Engineer: The target is a DUF2200 domain-containing protein from Cyclobacterium qasimii, possibly just one domain of it: MHQVIEWLTGYDEKQQQALIASKATFETFFQQATLNPNVHLIKGLICGYRVEEITNQLTQQVRWLNKLVDELAKGKKMEKIMRVN

The starting antibody Fv is: VH: EVQLVESGGGVVQPGRSLRLSCAASGFTFSSSHMHWVRQAPGKGLEWVAVILYDGSEKYYADSVKGRFTISRDNSKSTLYLQMNNLRAEDTAVYYCAREELLESYSEGLLNNVLLYWGQGTLVTVSS VL: QSVLTQPPSVSAAPGQKVTISCSGSSSIIAFYEISWYQQLPGTAPKLLIYDNSSRLSGIPDRFSGSKSGTSATLGITGLQTGDEADYYCGTAGSSDPFFVFGGGTKLTVL

This is the structural model for those sequences.
């Protein structure tokens, strides 16, 4: 879990714990993130919508996270979750 | 005014089939994901199925997979639920519900919610 | 996906306050927006709260929502006899199941 969040956002485990403890909104969480340059490789359905087709920026960022977390929960290997060119 | 009206409920014997309909009006039907949600007498809400706005994908609760089929006819603004091999535990009020994407005022995040519901139609599976 | 757990019932007198909890795994509660639905006796459910704390237009401000960790909470202040209903939390959580409801909480106003 922490590794997926770190890949997506650049936050290490301590930063993740601090943001959770502060009860940061998704807006605050993603405004301060350093998004992985390979986020454009995250594709597929989550919450009924294809993540690559979402135009609202914050919603897309949250659905990137949701998509990766769902893949992890369904047993996808970490090497395949962490997209590479 | 958005309206959803379910029909086709009734009393059927176990192992039989029933087809429910939901007539939609007051919105662009082809722009919305549509859901079936059921409620057994005296019990809570159970999500049953969803069909995407264009009919391209369908998803089902484990309790109904292989027995129920959701479908839609966008030209008639109508949602359907074909229920085969009915069991006593399928006895419930069946609601159709329209999914809406609501933007939150606090952070601008689009939320998937079931905003509009029909009145429900009762299905009783009894010998 | 994880089941959303609610207390089966809560009660309080008119004018008082109640809270209704909705708990689940951190993979659901922490990562997805929680919505709250009211079902008055003999009627279809109706949306009250979305995005954890946003009230739908027309819902009185005595209804409130919050989320913390693995739990979401619906708060109702100034209880009225007309608030007697079943309350459900819900979320669009993953592609399987596509939508999830909590077990529901019966509110009795005595």
């Amino acid at each position: 879990m922490h590794q997926v969040i770190e890949w997506l956002t650049g936050y290490d485990e301590k930063q993740q714990q601090a943001l959770i403890a502060s009860k940061a909104t998704f807006e605050t969480f993603f405004q301060q993130a350093t998004l992985n340059p390979n986020v454009h490789l995250i594709k597929g359905l989550i919450c009924g919508y294809r993540v690559e087709e979402i135009t609202n920026q914050l919603t897309q960022q949250v659905r990137w996270l949701n998509k990766l977390v769902d893949e992890l929960a369904k047993g996808k290997k970490m090497e395949k979750i962490m997209r590479v060119n | 005014e958005v309206q959803l009206v379910e029909s086709g409920g009734g009393v059927v014997q176990p192992g039989r089939s029933l087809r429910l309909s939901c007539a939609a009006s007051g919105f662009t039907f082809s722009s919305s994901h549509m859901h079936w949600v059921r409620q057994a007498p005296g019990k809570g809400l159970e999500w049953v199925a969803v069909i995407l706005y264009d009919g391209s994908e369908k998803y089902y609760a484990d309790s109904v997979k292989g027995r129920f089929t959701i479908s839609r006819d966008n030209s008639k603004s109508t949602l359907y639920l074909q229920m085969n091999n009915l069991r006593a535990e399928d006895t419930a009020v069946y609601y159709c519900a329209r999914e809406e994407l609501l933007e939150s005022y606090s952070e601008g995040l689009l939320n998937n919610v079931l905003l509009y519901w029909g009145q429900g139609t009762l299905v009783t599976v009894s010998s | 996906q994880s089941v959303l757990t609610q207390p089966p019932s809560v009660s309080a007198a008119p004018g008082q306050k109640v809270t209704i909890s909705c708990s689940g795994s951190s993979s659901i509660i922490a990562f997805y927006e929680i919505s709250w639905y009211q079902q008055l006796p003999g009627t279809a459910p109706k949306l009250l709260i979305y995005d954890n704390s946003s009230r739908l237009s027309g819902i009185p401000d005595r209804f409130s929502g919050s989320k913390s960790g693995t739990s979401a909470t619906l708060g109702i202040t100034g209880l009225q006899t007309g608030d007697e209903a079943d309350y459900y939390c819900g979320t669009a959580g993953s592609s399987d199941p596509f939508f999830v409801f909590g077990g529901g909480t019966k509110l009795t106003v005595l």

Where does it sit?

Analyst: The structures are model-generated, and every binding effect is predicted from them rather than measured. Numbering is sequential along each chain. I call binder residues heavy or light; all others are the target's.

The site combines a loop, L45 to Y49, with helical surface. Heavy H33 and light F98 meet the loop, while CDR-H3 lays heavy L109 against L58, T59 and V62. Light F31 covers M1, I5, L65 and V69, and light E33 pairs with R63. Each variant is compared with the reference, the best design so far.

Engineer: Does light A30L reduce affinity for the target?

Analyst: No, predicted affinity increases, and this becomes the reference. In CDR-L1, alanine only grazes F26; leucine also brushes I20. The longer hydrophobic side chain plausibly suits these nonpolar neighbours, though contact remains faint.

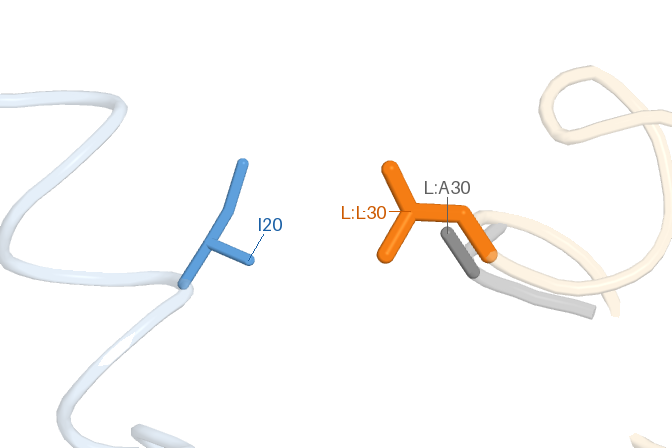
Light A30L near I20, with the old side chain gray, the new one orange and target residues blue. The close-ups each come from a single predicted structure, whose polar contacts are dashed; the description keeps to bonds found in a majority of the models.

Engineer: Should light F98P go into affinity maturation?

Analyst: No, it is predicted to undermine binding. The CDR-L3 phenylalanine rests against C47 and G48, whereas proline makes no lasting contact. Heavy H33 also stops packing against G48. Contacts gained at F26 and D70 apparently cannot replace a broad ring covering the loop.

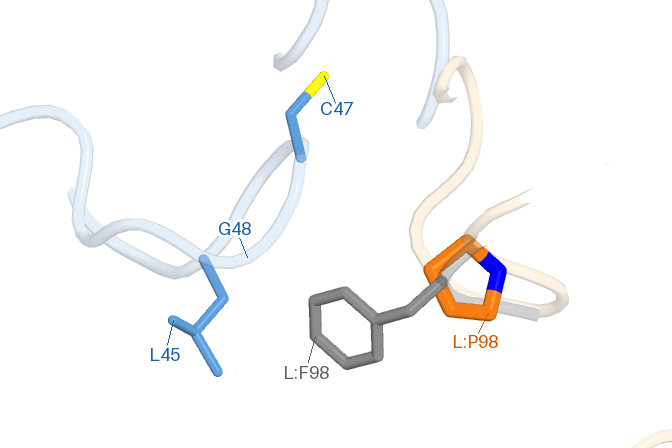
Light F98P with target L45, C47 and G48.

Engineer: With light S94T, is binding tightened or loosened?

Analyst: Loosened, in the prediction. This CDR-L3 serine hydrogen-bonds to D70 and K74, but threonine merely skims I46 and D70. Although light S95 picks up a bond to D70, the extra methyl may keep threonine's own hydroxyl out of position.

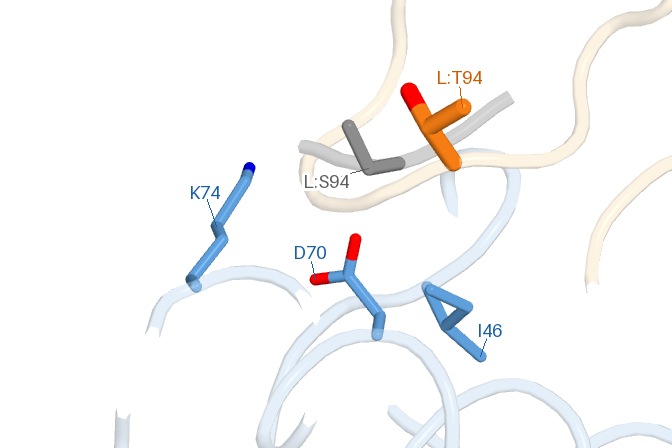
Light S94T with target I46, D70 and K74.

Engineer: How does heavy H33K affect the thermodynamic favourability of binding?

Analyst: The computed favourability goes down. The CDR-H1 histidine hydrogen-bonds to the G48 backbone and lies against G48 and Y49. Lysine bonds to the C47 backbone instead, without that packing, and light F98 loses C47. A flexible chain seems a poor substitute for a compact polar ring.

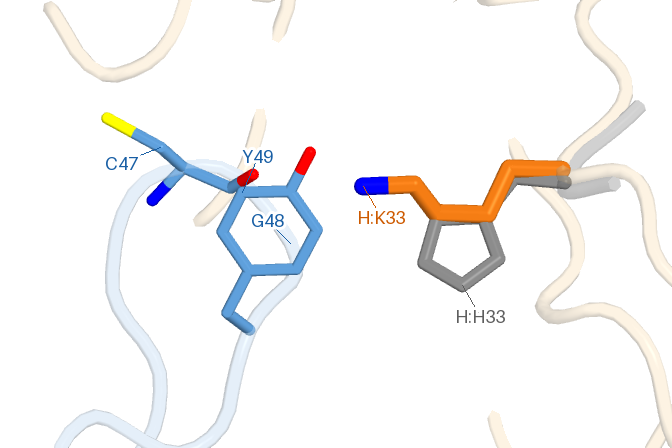
Heavy H33K with target C47, G48 and Y49.

Engineer: Any binding benefit from heavy L110Q?

Analyst: Yes, a predicted benefit, so it joins light A30L in the reference. Both side chains at this CDR-H3 position lie against N56 and T59, with the backbone bonding to T59 and R63. The unchanged contacts don't explain the gain, though an amide may suit these polar neighbours better.

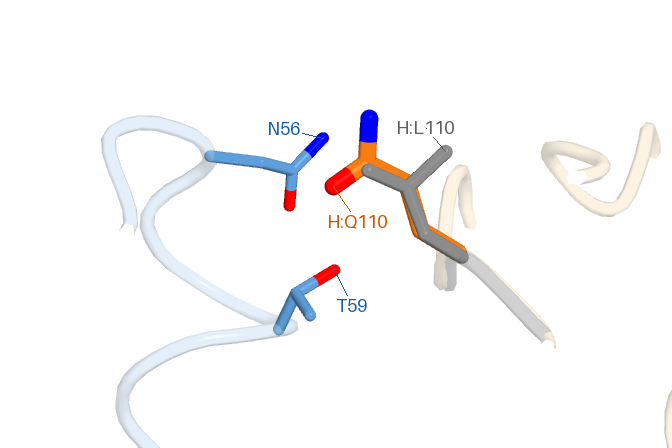
Heavy L110Q with target N56 and T59.

Engineer: What verdict would you give heavy N112Q?

Analyst: Strongly unfavourable; predicted binding falls sharply. The CDR-H3 asparagine links the C47 backbone and R63 through hydrogen bonds. Glutamine loses that link and simply leans on C47, while light G93 gains a backbone bond there. The amide is the same, so its reach probably matters.

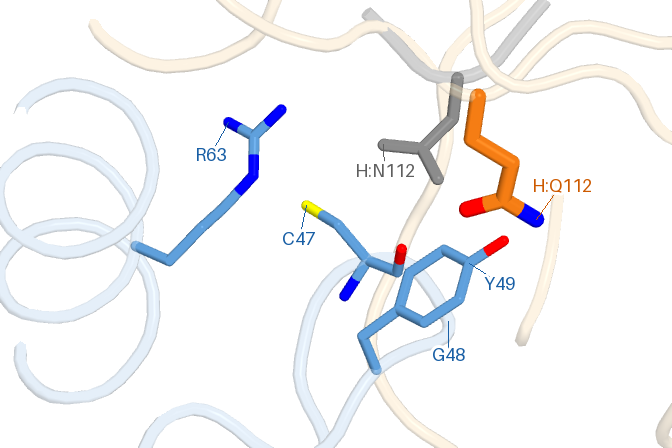
Heavy N112Q with target C47, G48, Y49 and R63.

Engineer: Does heavy L52W reduce affinity?

Analyst: Yes, predicted affinity drops a long way. In CDR-H2, leucine hardly reaches G48, while tryptophan packs against L45. CDR-H3 gains some contacts, but heavy H33 loses its G48 bond and Y49 packing, and heavy G108 loses its bond to N56. The bulky ring appears to unsettle the surrounding fit.

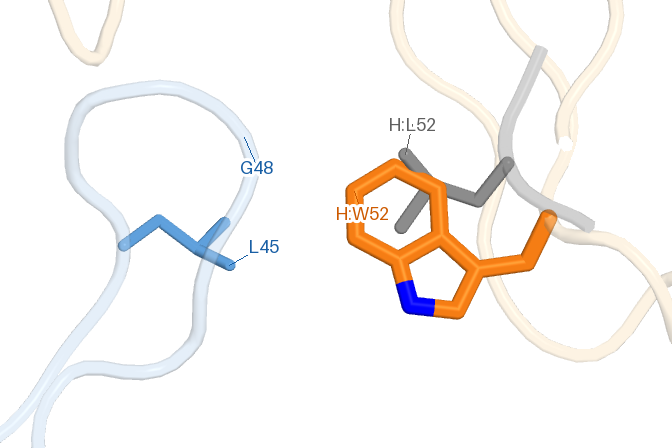
Heavy L52W with target L45 and G48.

Engineer: Should heavy H33V go into affinity maturation?

Analyst: No, it badly undermines modelled binding. Valine keeps the contact with Y49, but its side chain cannot hydrogen-bond to the G48 backbone. Lysine gives up that bond too, which suggests it is central to histidine's role.

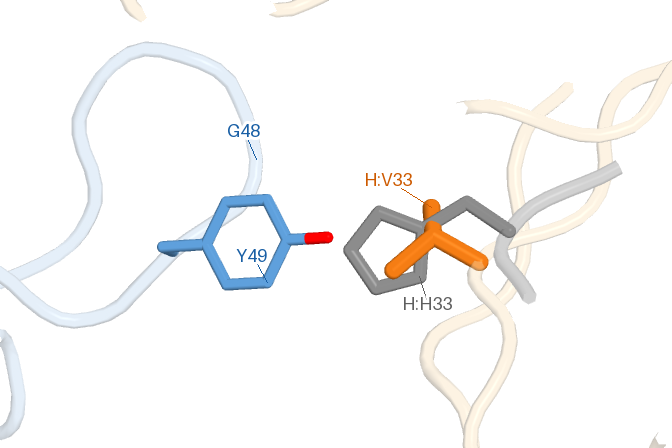
Heavy H33V with target G48 and Y49.

Engineer: Does light E33F tighten or loosen binding?

Analyst: It is predicted to loosen it. This CDR-L1 replacement trades the R63 salt bridge for packing against F26 and V62. Heavy L109 loses V62 and heavy Q110 loses N56. Despite new contacts at L45 and K23, the ring probably competes with CDR-H3 while depriving the arginine of its counter-charge.

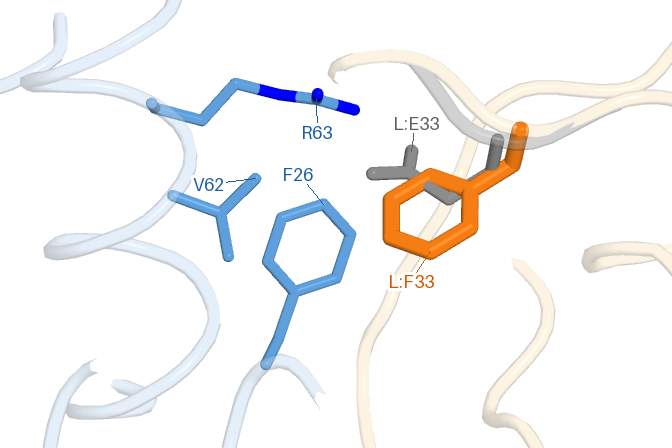
Light E33F with target F26, V62 and R63.

Engineer: What does heavy L101F do to the favourability of binding?

Analyst: It goes down steeply in the prediction. Either residue at this CDR-H3 position contacts Y49, but with phenylalanine, heavy N112 loses its bond to R63, while light L30 settles against I20. The larger ring may disturb CDR-H3, though the contacts hardly account for so large a drop.

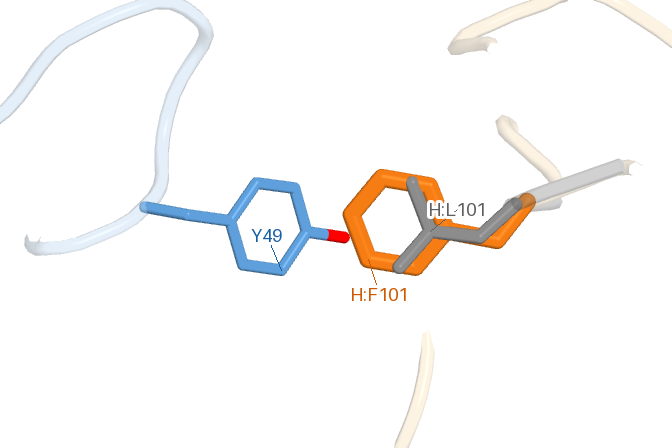
Heavy L101F with target Y49.

Engineer: Any benefit from heavy Y59I?

Analyst: None; it is a predicted liability. The CDR-H2 tyrosine reaches L45, whereas isoleucine holds no consistent contact, presumably because it is shorter. Again light L30 gains I20 and the bond from heavy N112 to R63 disappears.

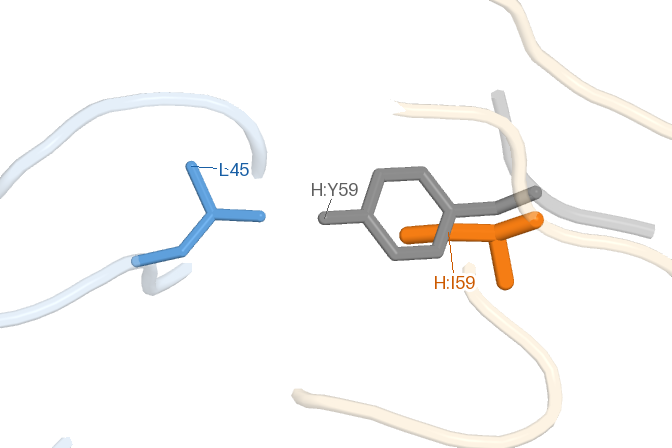
Heavy Y59I with target L45.

Engineer: What is your verdict on heavy L109E?

Analyst: Very unfavourable for predicted binding. Leucine sits against L58, T59 and V62. The glutamate variant cannot be placed reliably, so its contacts are unknown. Burying a charge on this largely hydrophobic patch would probably be costly.

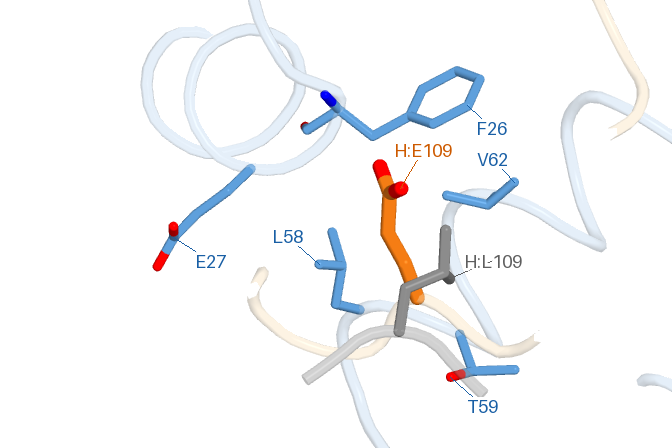
Heavy L109E laid onto the earlier design's pose, with target F26, E27, L58, T59 and V62.

Engineer: Does light L30E reduce affinity?

Analyst: Yes, expected affinity decreases greatly. Leucine only brushes I20 and F26, yet with glutamate no trustworthy arrangement emerges. Given leucine's advantage over alanine, I infer that this spot favours nonpolar bulk and tolerates a negative charge poorly.

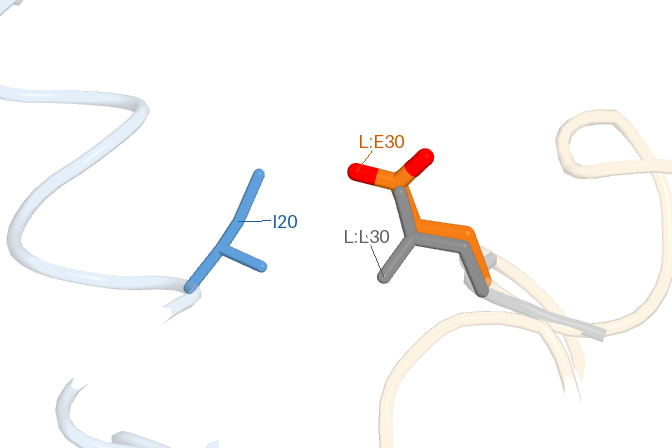
Light L30E laid onto the earlier design's pose, with target I20.

Engineer: Should heavy Q110S go into affinity maturation?

Analyst: No, it weakens predicted binding. Serine keeps the backbone bonds to T59 and R63 and the T59 packing, but no longer reaches N56; light L30 gains I20. Taken with leucine's result, this suggests the position needs length as well as polarity.

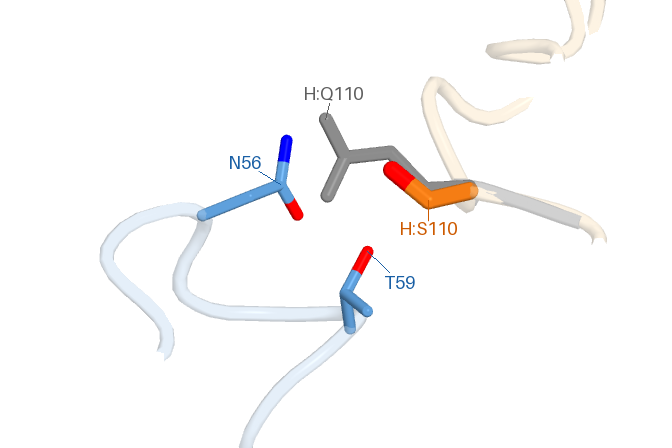
Heavy Q110S with target N56 and T59.

Engineer: With heavy N111S, is binding tighter or looser?

Analyst: Tighter, by the prediction, making this the new reference. The CDR-H3 asparagine has no persistent target contact, and serine just grazes R63. Elsewhere, light L30 packs against I20 and framework residue light S68 against K23. The smaller side chain may let the binder settle, but the I20 contact also appears in poorer variants, so the cause is uncertain.

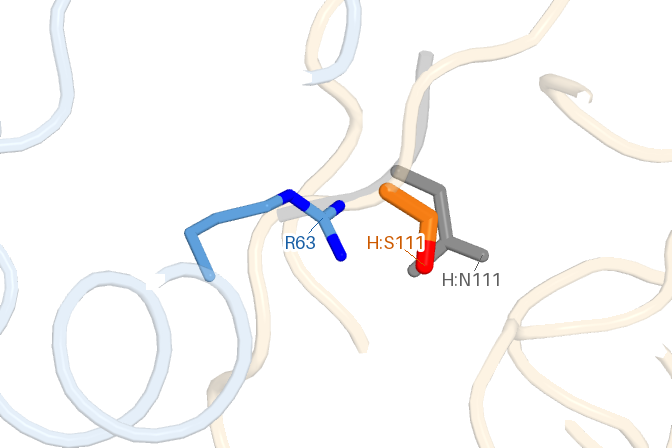
Heavy N111S with target R63.

Engineer: On this reference, how does heavy L52W affect the favourability of binding?

Analyst: The computed favourability again falls sharply. Leucine now contacts L45 itself, and tryptophan adds R50. Gains include a salt bridge from heavy E57 to R50, but heavy H33 loses its G48 packing, heavy N112 its R63 bond and light L30 its I20 contact. In both backgrounds, tryptophan disturbs heavy H33, which points to crowding beside the target loop.

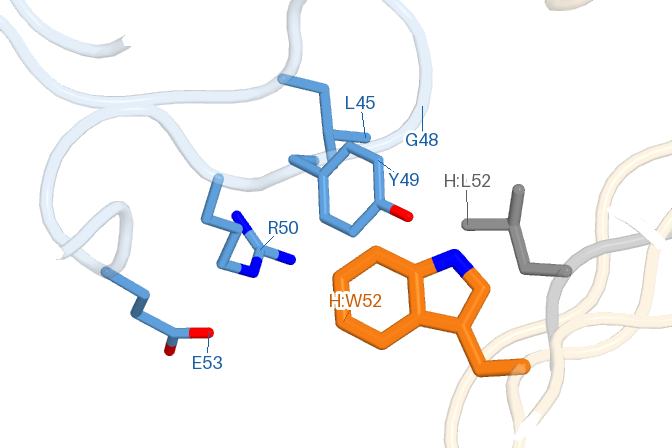
Heavy L52W with target L45, G48, Y49, R50 and E53.

Engineer: Which design is best overall?

Analyst: The one carrying light A30L and heavy L110Q/N111S. Its predicted binding is far better than the start's, and its interface is modelled with confidence: VH: EVQLVESGGGVVQPGRSLRLSCAASGFTFSSSHMHWVRQAPGKGLEWVAVILYDGSEKYYADSVKGRFTISRDNSKSTLYLQMNNLRAEDTAVYYCAREELLESYSEGLQSNVLLYWGQGTLVTVSS VL: QSVLTQPPSVSAAPGQKVTISCSGSSSIILFYEISWYQQLPGTAPKLLIYDNSSRLSGIPDRFSGSKSGTSATLGITGLQTGDEADYYCGTAGSSDPFFVFGGGTKLTVL

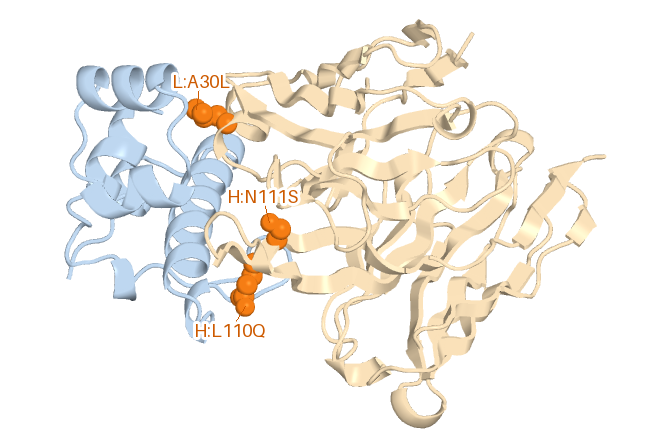
The final complex, with the target pale blue, the binder pale orange and side chains that differ from the start as orange spheres.

Engineer: What does this target want from a binder?

Analyst: Along the L45 to Y49 loop, the predictions favour histidine at heavy 33 to bond with the G48 backbone, asparagine at heavy 112 to link C47 with R63, and aromatic rings at light 98 and heavy 59. On the nonpolar patches they favour leucine at heavy 109 and light 30. Light F31 also packs broadly, and heavy E107 bonds to the F26 and E27 backbone, though neither is varied here.

The polar surface is best served by glutamate at light 33 for R63, a long amide at heavy 110 for N56 and T59, and small serines at heavy 111 and light 94.

The predictions argue against negative charge on the hydrophobic patches, large rings in place of the leucines at heavy 52 and 101, and even conservative replacements that displace a well-placed hydrogen bond.